Target, holo-[acyl-carrier-protein] synthase from Zavarzinella: MDAVGLGTEIVECARVRAMIDEHAERFLTRVYTPDEVRYCQTRKNSTEHFAAIWAAKEAVFKALRVAGRGGAPWAQIEVEYRDDAPRVKVRGTIRQRMVEAGVGSILLTTAFSRHYATATAVALRAGAG

Starting antibody Fv: VH: EVKLVESEGGLVQPGSSMKFSCTASGFTSEYSIDAWVRQVPGKGLEWVANINSDGKHTDYLDSLKSRFIISRDNAKNILYLQMSSLKSEDTATYYCARTTVSPKFTYWGQGTTLTVSS VL: DIVMTQSQKFMSTSVGDRVSVTCKASQNLNSVLAWYQQKPGQSPKALIYSASKRASGVPDRFTGSGSGTDFTLTINNVQSEDLAYFCQQYYSTPYTFGGGTKLEIK

Co-folded model of the target and the binder:
Amino acid sequence: MDAVGLGTEIVECARVRAMIDEHAERFLTRVYTPDEVRYCQTRKNSTEHFAAIWAAKEAVFKALRVAGRGGAPWAQIEVEYRDDAPRVKVRGTIRQRMVEAGVGSILLTTAFSRHYATATAVALRAGAG
Amino acid sequence: EVKLVESEGGLVQPGSSMKFSCTASGFTSEYSIDAWVRQVPGKGLEWVANINSDGKHTDYLDSLKSRFIISRDNAKNILYLQMSSLKSEDTATYYCARTTVSPKFTYWGQGTTLTVSS
Amino acid sequence: DIVMTQSQKFMSTSVGDRVSVTCKASQNLNSVLAWYQQKPGQSPKALIYSASKRASGVPDRFTGSGSGTDFTLTINNVQSEDLAYFCQQYYSTPYTFGGGTKLEIK
Repeated sequence: MDAVGLGTEIVECARVRAMIDEHAERFLTRVYTPDEVRYCQTRKNSTEHFAAIWAAKEAVFKALRVAGRGGAPWAQIEVEYRDDAPRVKVRGTIRQRMVEAGVGSILLTTAFSRHYATATAVALRAGAG
Repeated sequence: EVKLVESEGGLVQPGSSMKFSCTASGFTSEYSIDAWVRQVPGKGLEWVANINSDGKHTDYLDSLKSRFIISRDNAKNILYLQMSSLKSEDTATYYCARTTVSPKFTYWGQGTTLTVSS
Repeated sequence: DIVMTQSQKFMSTSVGDRVSVTCKASQNLNSVLAWYQQKPGQSPKALIYSASKRASGVPDRFTGSGSGTDFTLTINNVQSEDLAYFCQQYYSTPYTFGGGTKLEIK
């Protein structure tokens, strides 16, 4: 089980709330999938969940070494929670990047407080079984 | 422009049921959250329930969730609040409200009054 | 549940005055707080969101400030139609409101 990439990110919850309140649907459609928005909007701590998912997407970009690209395709990374465990689904250019990097799966974890959300992503080699 | 209009209020006895409707017109986003908020004499404003745009996700004030049901009919653009086992403490003016993205209530109906008294 | 407290239920003032309405939250909201105005017989109207951002069409005589647990709505040049103001946290469910502050215009 070989790790070939690692990324971590911390996001200020207040910044995410400000972006949502200021830019509304434009910000949401740029960064999140519709399912992610619905998930976050139904949580008691919606701002923290939005921040955690954004941090997760940044962590995945870092683990895949996609950092620094303007116009990043944030919505091509989808975070889904099952039994409190986040999972990553990717498509488009991000999936292509996974294939090029020999990445078979991505492990993801998230955490948050009232002020900050953080995520860590580990890219695992394809075929590492 | 979003416009919200609540159905007629009423005077009912404790234990009764009542259903309010709220007819909406204007823009609807898939990220909109619709809500009922009531203004209780002596206690001010109280959030009752909300529902997302496709109607599949609801949330309630804990003390009310056993007696109140929020729902919507998207074909008719109507939001509902079904209230059962009404108590005198449910006496209030009920507003339907709509957010666009955040649960700050940007659009409000004119309000409809429920009086629960024997 | 997050308790929103407006300690002053009534405030006496005059047309043209500057008035500050305060709101205290039992938990840190960051800036996830809204202010509403309500006139008699009318539904509430949103004035401020994100603690300090004016809603569309709201005059600049209304300003919001504060973060965390302590928030202030400042009303400059009070008008005869300025009546009741209340805060609302939209940080987490249940979304809760302050008890309101009514201006008594002399």

The site is mostly helical, running from C13 to E48, with loop residues R114 and H115 at one side. Binder residues are marked HC or LC for heavy or light chain, numbered sequentially along each chain, and unmarked residues belong to the target. At the start, the HC lies over A24, E25, L28, R38 and Q41, the LC reaches K44, E48, R114 and H115, and both chains meet R17 and D21. All structures and effects on binding described here come from computation, with no experiment behind them.

The first trial, HC N52→D, gives a far poorer predicted binder than the starting design. The CDR-H2 asparagine only grazes R38. An acid might seem a natural partner for that arginine, but the variant has no reliably modelled pose, so contacts cannot explain the loss. The starting sequence remains the working design.

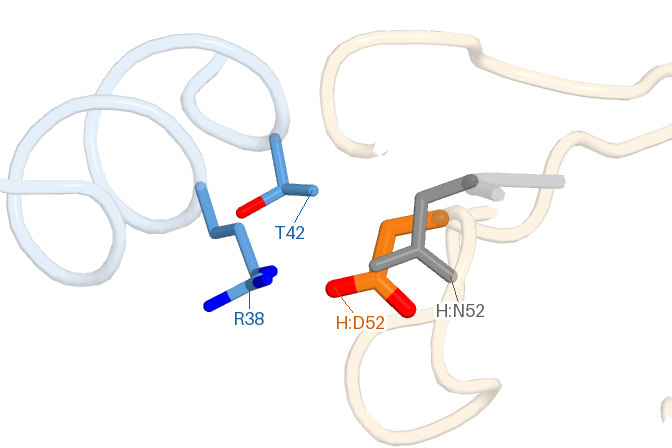
HC N52→D near target R38 and T42, with the old side chain gray, the new one orange and target residues blue. The close-ups each come from a single predicted structure, whose polar contacts are dashed; the discussion ignores those that don't recur across predictions.

LC S50→L together with LC Y91→S brings a large predicted gain. In CDR-L2, a serine hydrogen bond to D21 gives way to leucine packing along R17, A18 and D21. In CDR-L3, the tyrosine's packing and hydrogen bond with E48 are exchanged for a serine hydrogen bond to R114, while neighbouring LC S92 gains one to N45. Covering more of the helix and relieving bulk near R114 could both help, though this trial cannot separate them. Both substitutions enter the working design.

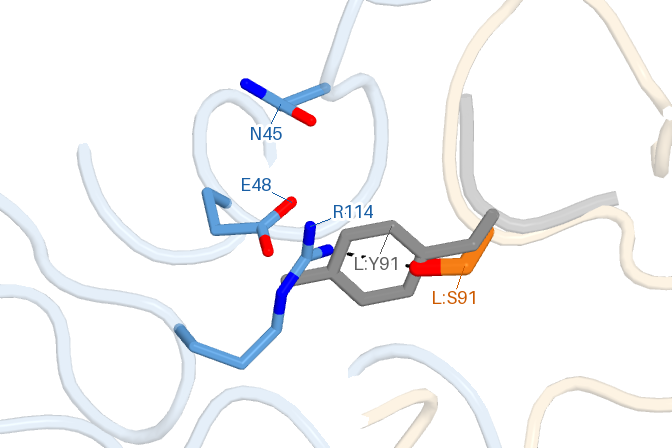
LC Y91→S with target N45, E48 and R114.

LC V32→Y comes out ahead in the prediction. The CDR-L1 valine touches only R17, whereas tyrosine lies against A14, R17 and T47 and hydrogen-bonds to the A14 backbone. LC N30 also settles against R114 and H115. The ring's wider reach appears to outweigh two hydrogen bonds lost from CDR-H3, and the tyrosine is kept.

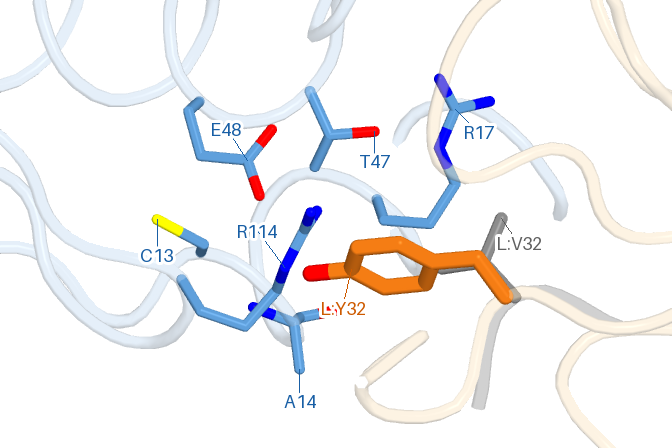
LC V32→Y among target A14, R17, T47 and R114.

Combining LC L50→S with LC T93→Y is predicted to be deleterious. The serine recovers its hydrogen bond to D21 but gives up the leucine's packing. The CDR-L3 tyrosine keeps the backbone-to-backbone bond with K44 and rests against that residue, while a second hydrogen bond to it disappears. Either change could be responsible, and neither is retained.

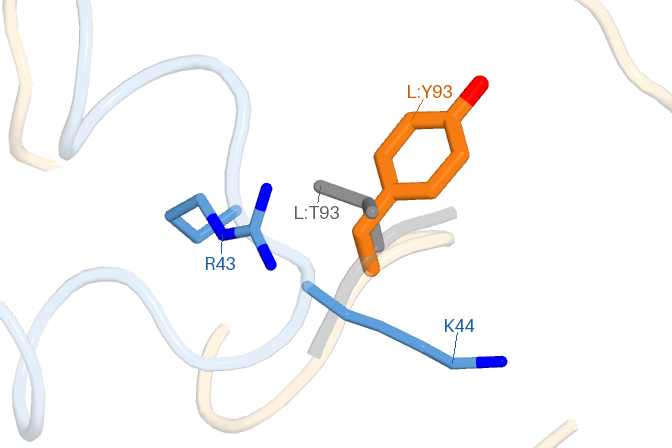
LC T93→Y beside target R43 and K44.

LC L50→S alone also yields a poorer predicted binder. Again the contact with R17, A18 and D21 shrinks to a hydrogen bond with D21, and LC S92 loses its bond to N45. This isolates a benefit of leucine, probably because covering alanine and the aliphatic part of arginine is worth more than a polar bond that competes with water. The leucine stays.

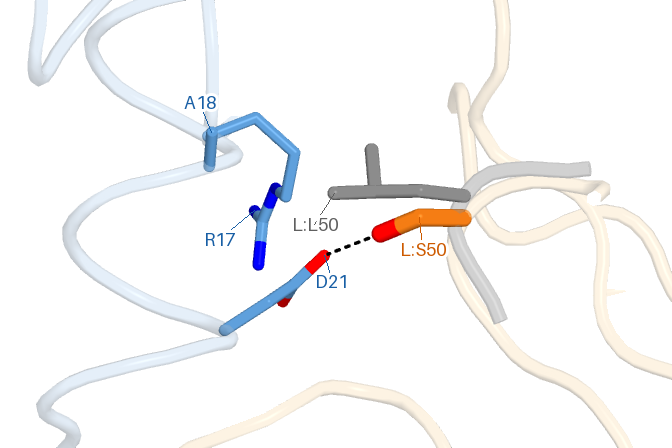
LC L50→S facing target R17, A18 and D21.

The pair LC Y49→F and LC P94→R falls far behind in the prediction. The framework tyrosine lies against D21 and E22 and hydrogen-bonds to E22, but phenylalanine retains only the D21 contact. The CDR-L3 proline merely brushes K44, and arginine finds no steady partner. The missing hydroxyl, a loosened loop or a positive charge near K44 might each contribute. The working design is unchanged.

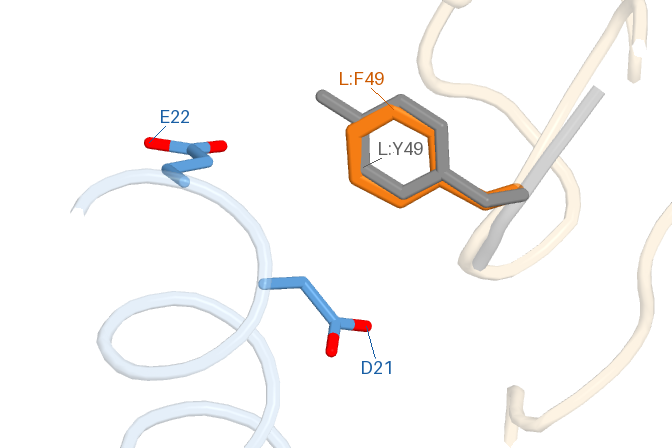
LC Y49→F with target D21 and E22.

HC T99→I is a better predicted binder. Neither residue at this CDR-H3 position makes steady contact with the target, so the interface contacts offer no explanation. Isoleucine may support the loop through packing within the antibody, but that is conjecture. It joins the working design.

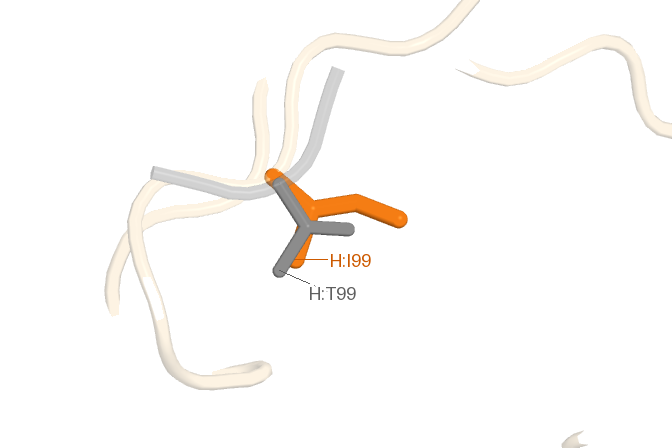
HC T99→I, with no target residue close enough to be drawn.

With HC Y31→V and LC Y32→Q, the result is a large predicted loss. The CDR-H1 tyrosine spans E25, L28, T29, P34 and V37. Valine keeps the backbone hydrogen bond to Q41 but no longer reaches T29 or P34. On the LC, glutamine hydrogen-bonds to R17 and T47 but abandons A14. Reduced coverage at either place could account for the outcome, and both tyrosines remain.

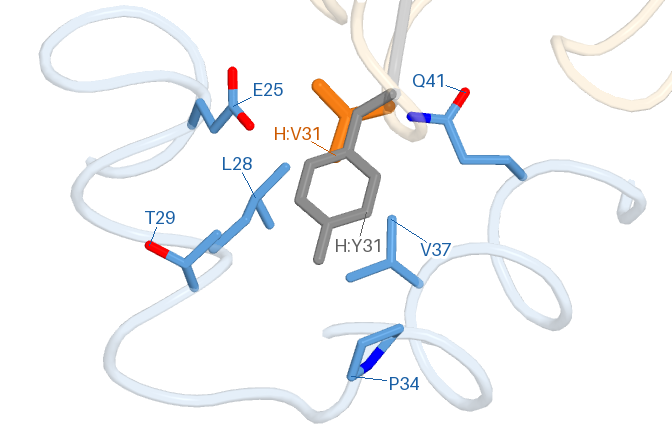
HC Y31→V against target E25, L28, T29, P34, V37 and Q41.

HC F105→L plus LC N30→G is predicted to be strongly deleterious. The CDR-H3 phenylalanine rests on A24, which leucine scarcely reaches. Glycine removes the asparagine's hydrogen bond to the R114 backbone and its packing against R114 and H115. Nearby, LC N28 loses its bond to H115 and LC Y32 lets go of A14, suggesting a wider disturbance of CDR-L1. The share due to each substitution is unknown, and both are dropped.

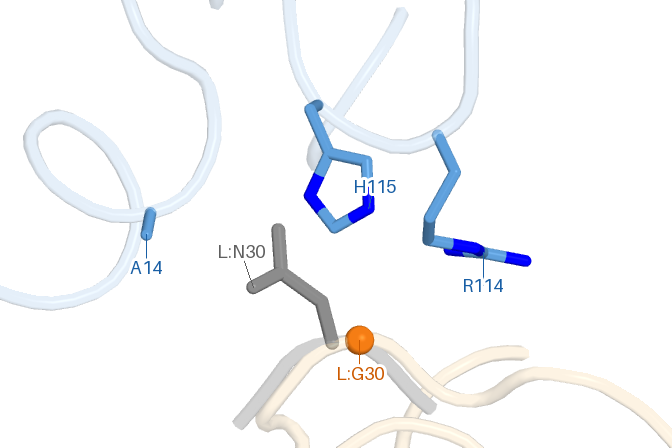
LC N30→G near target A14, R114 and H115.

Restoring two starting residues, LC Y32→V and LC S91→Y, makes a much poorer predicted binder. Valine again touches only R17. The returning tyrosine packs against E48 and hydrogen-bonds to both E48 and R114, yet the H115 contacts of LC N28 and LC N30 vanish. The outcome agrees with the earlier benefit of LC Y32, but leaves the separate value of LC S91 unresolved. The working design stands.

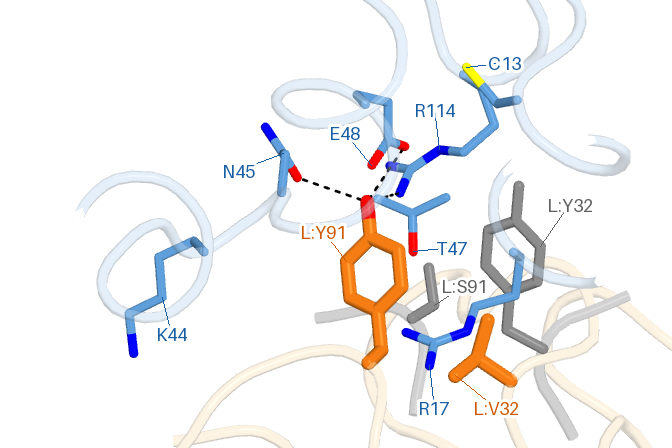
LC Y32→V and LC S91→Y with target R17, T47, E48 and R114.

LC Y32→D comes out behind in the prediction. Aspartate touches R17 without forming a salt bridge, and the contacts with A14 and T47 are gone. LC N28 and LC N30 also lose their hold on H115. Opposite charge seems an inadequate replacement for the ring's reach, and the substitution is set aside.

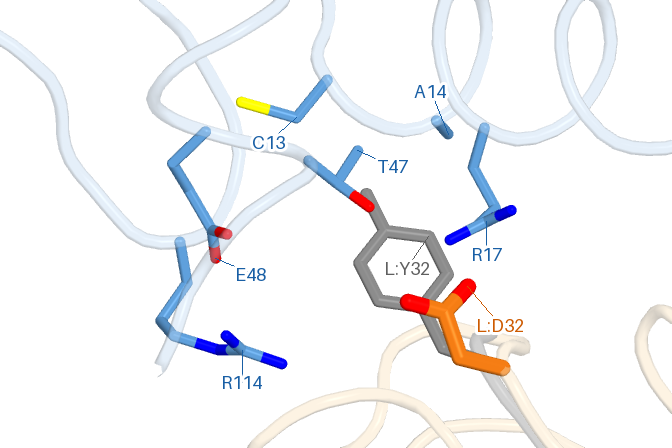
LC Y32→D among target A14, R17, T47 and R114.

A large predicted loss follows HC F27→N with LC Y32→S. The CDR-H1 phenylalanine hardly meets E25, and asparagine has no steady contact. Serine only skims R17 and T47, and CDR-L3 loses hydrogen bonds to K44 and N45. The missing tyrosine is a plausible cause, although the phenylalanine may also brace its own loop. Neither change is carried forward.

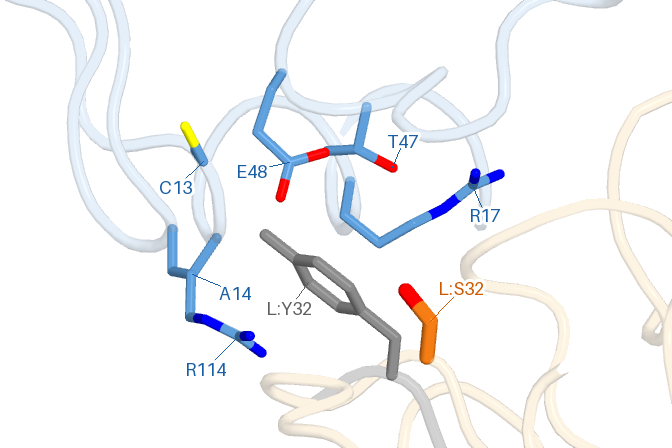
LC Y32→S near target A14, R17 and T47.

LC N30→D on its own is a far poorer predicted binder. Despite its similar shape, aspartate loses the hydrogen bond to the R114 backbone and barely reaches R114 or H115. As with glycine, LC N28 loses its H115 bond and LC Y32 leaves A14. Asparagine's amide can donate a hydrogen bond, which neither replacement side chain can, and this may anchor the loop. LC N30 is retained.

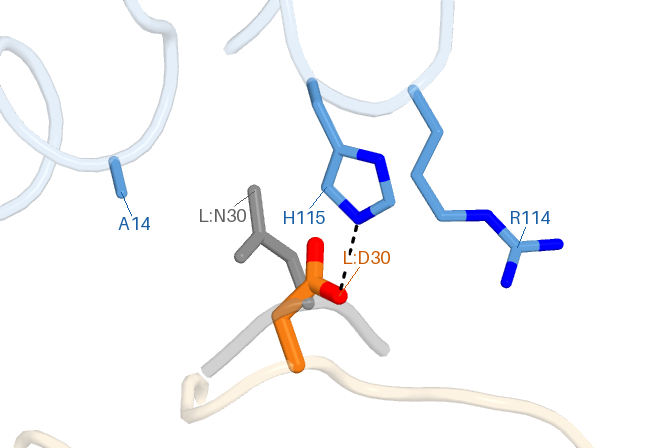
LC N30→D with target A14, R114 and H115.

HC Y31→F is predicted to be neutral. Phenylalanine preserves the packing on E25, L28, T29 and V37 and the backbone bond to Q41, losing only P34. The hydroxyl therefore appears to add little here. With no clear gain, the working design keeps tyrosine.

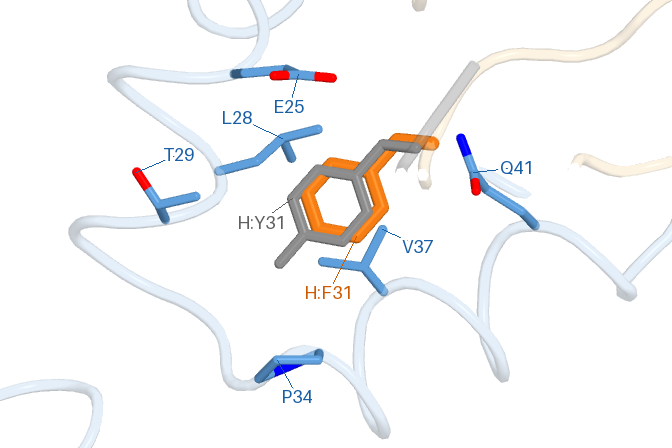
HC Y31→F against target E25, L28, T29, P34, V37 and Q41.

LC Y32→H lands well behind in the prediction. Histidine packs against R17 and T47 and hydrogen-bonds to T47, but misses A14. LC S91 loses its bond to R114, and LC N28 and LC N30 lose their H115 contacts. A shorter ring seems insufficient, though the contacts do not clearly explain why it fares worse than aspartate. The substitution is not adopted.

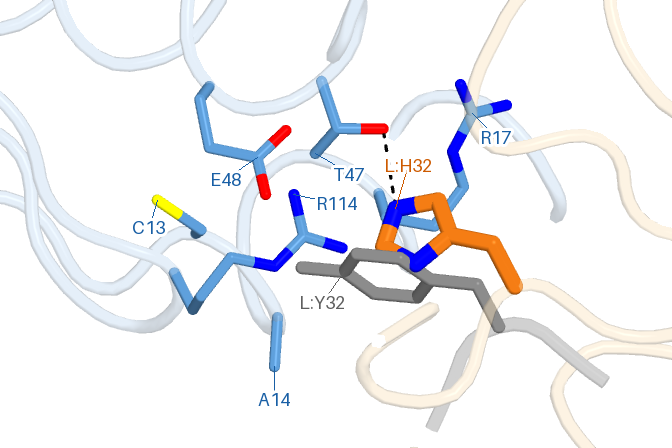
LC Y32→H among target A14, R17, T47 and R114.

The best design overall carries HC T99→I, LC V32→Y, LC S50→L and LC Y91→S. It is a far better predicted binder than the start, with a confidently modelled interface.

Final sequence: VH: EVKLVESEGGLVQPGSSMKFSCTASGFTSEYSIDAWVRQVPGKGLEWVANINSDGKHTDYLDSLKSRFIISRDNAKNILYLQMSSLKSEDTATYYCARITVSPKFTYWGQGTTLTVSS VL: DIVMTQSQKFMSTSVGDRVSVTCKASQNLNSYLAWYQQKPGQSPKALIYLASKRASGVPDRFTGSGSGTDFTLTINNVQSEDLAYFCQQYSSTPYTFGGGTKLEIK

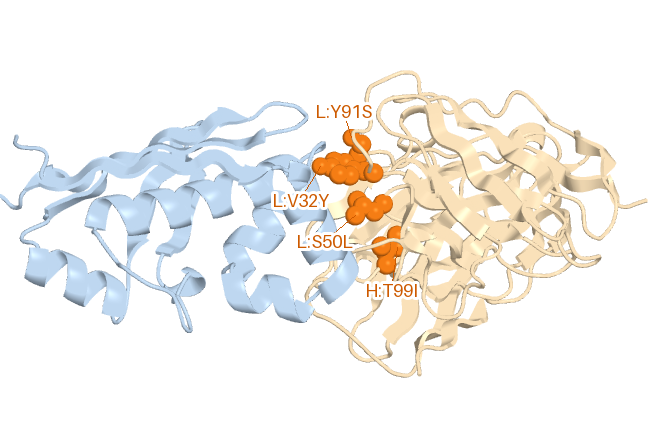
The final complex, with the target pale blue, the binder pale orange and side chains that differ from the start as orange spheres.

Against this target, the predictions favor broad coverage of the helix bearing A14, R17 and A18, supported by specific hydrogen bonds around it. LC 32 does best with tyrosine, the only residue tried there that reaches A14, and LC 50 prefers leucine to serine. LC 30 calls for asparagine against the R114 backbone and H115. At HC 31, either tyrosine or phenylalanine covers the patch around L28 and V37, while isoleucine at HC 99 appears to help indirectly. LC S91 by R114, LC Y49 by E22 and HC F105 on A24 are reasonable to keep, although each is tested only alongside another change.

The predictions discourage exchanging broad packing for a small polar side chain, even one that makes a hydrogen bond. They also discourage adding acids simply because an arginine is near, since aspartate brings a predicted loss at HC 52, LC 30 and LC 32.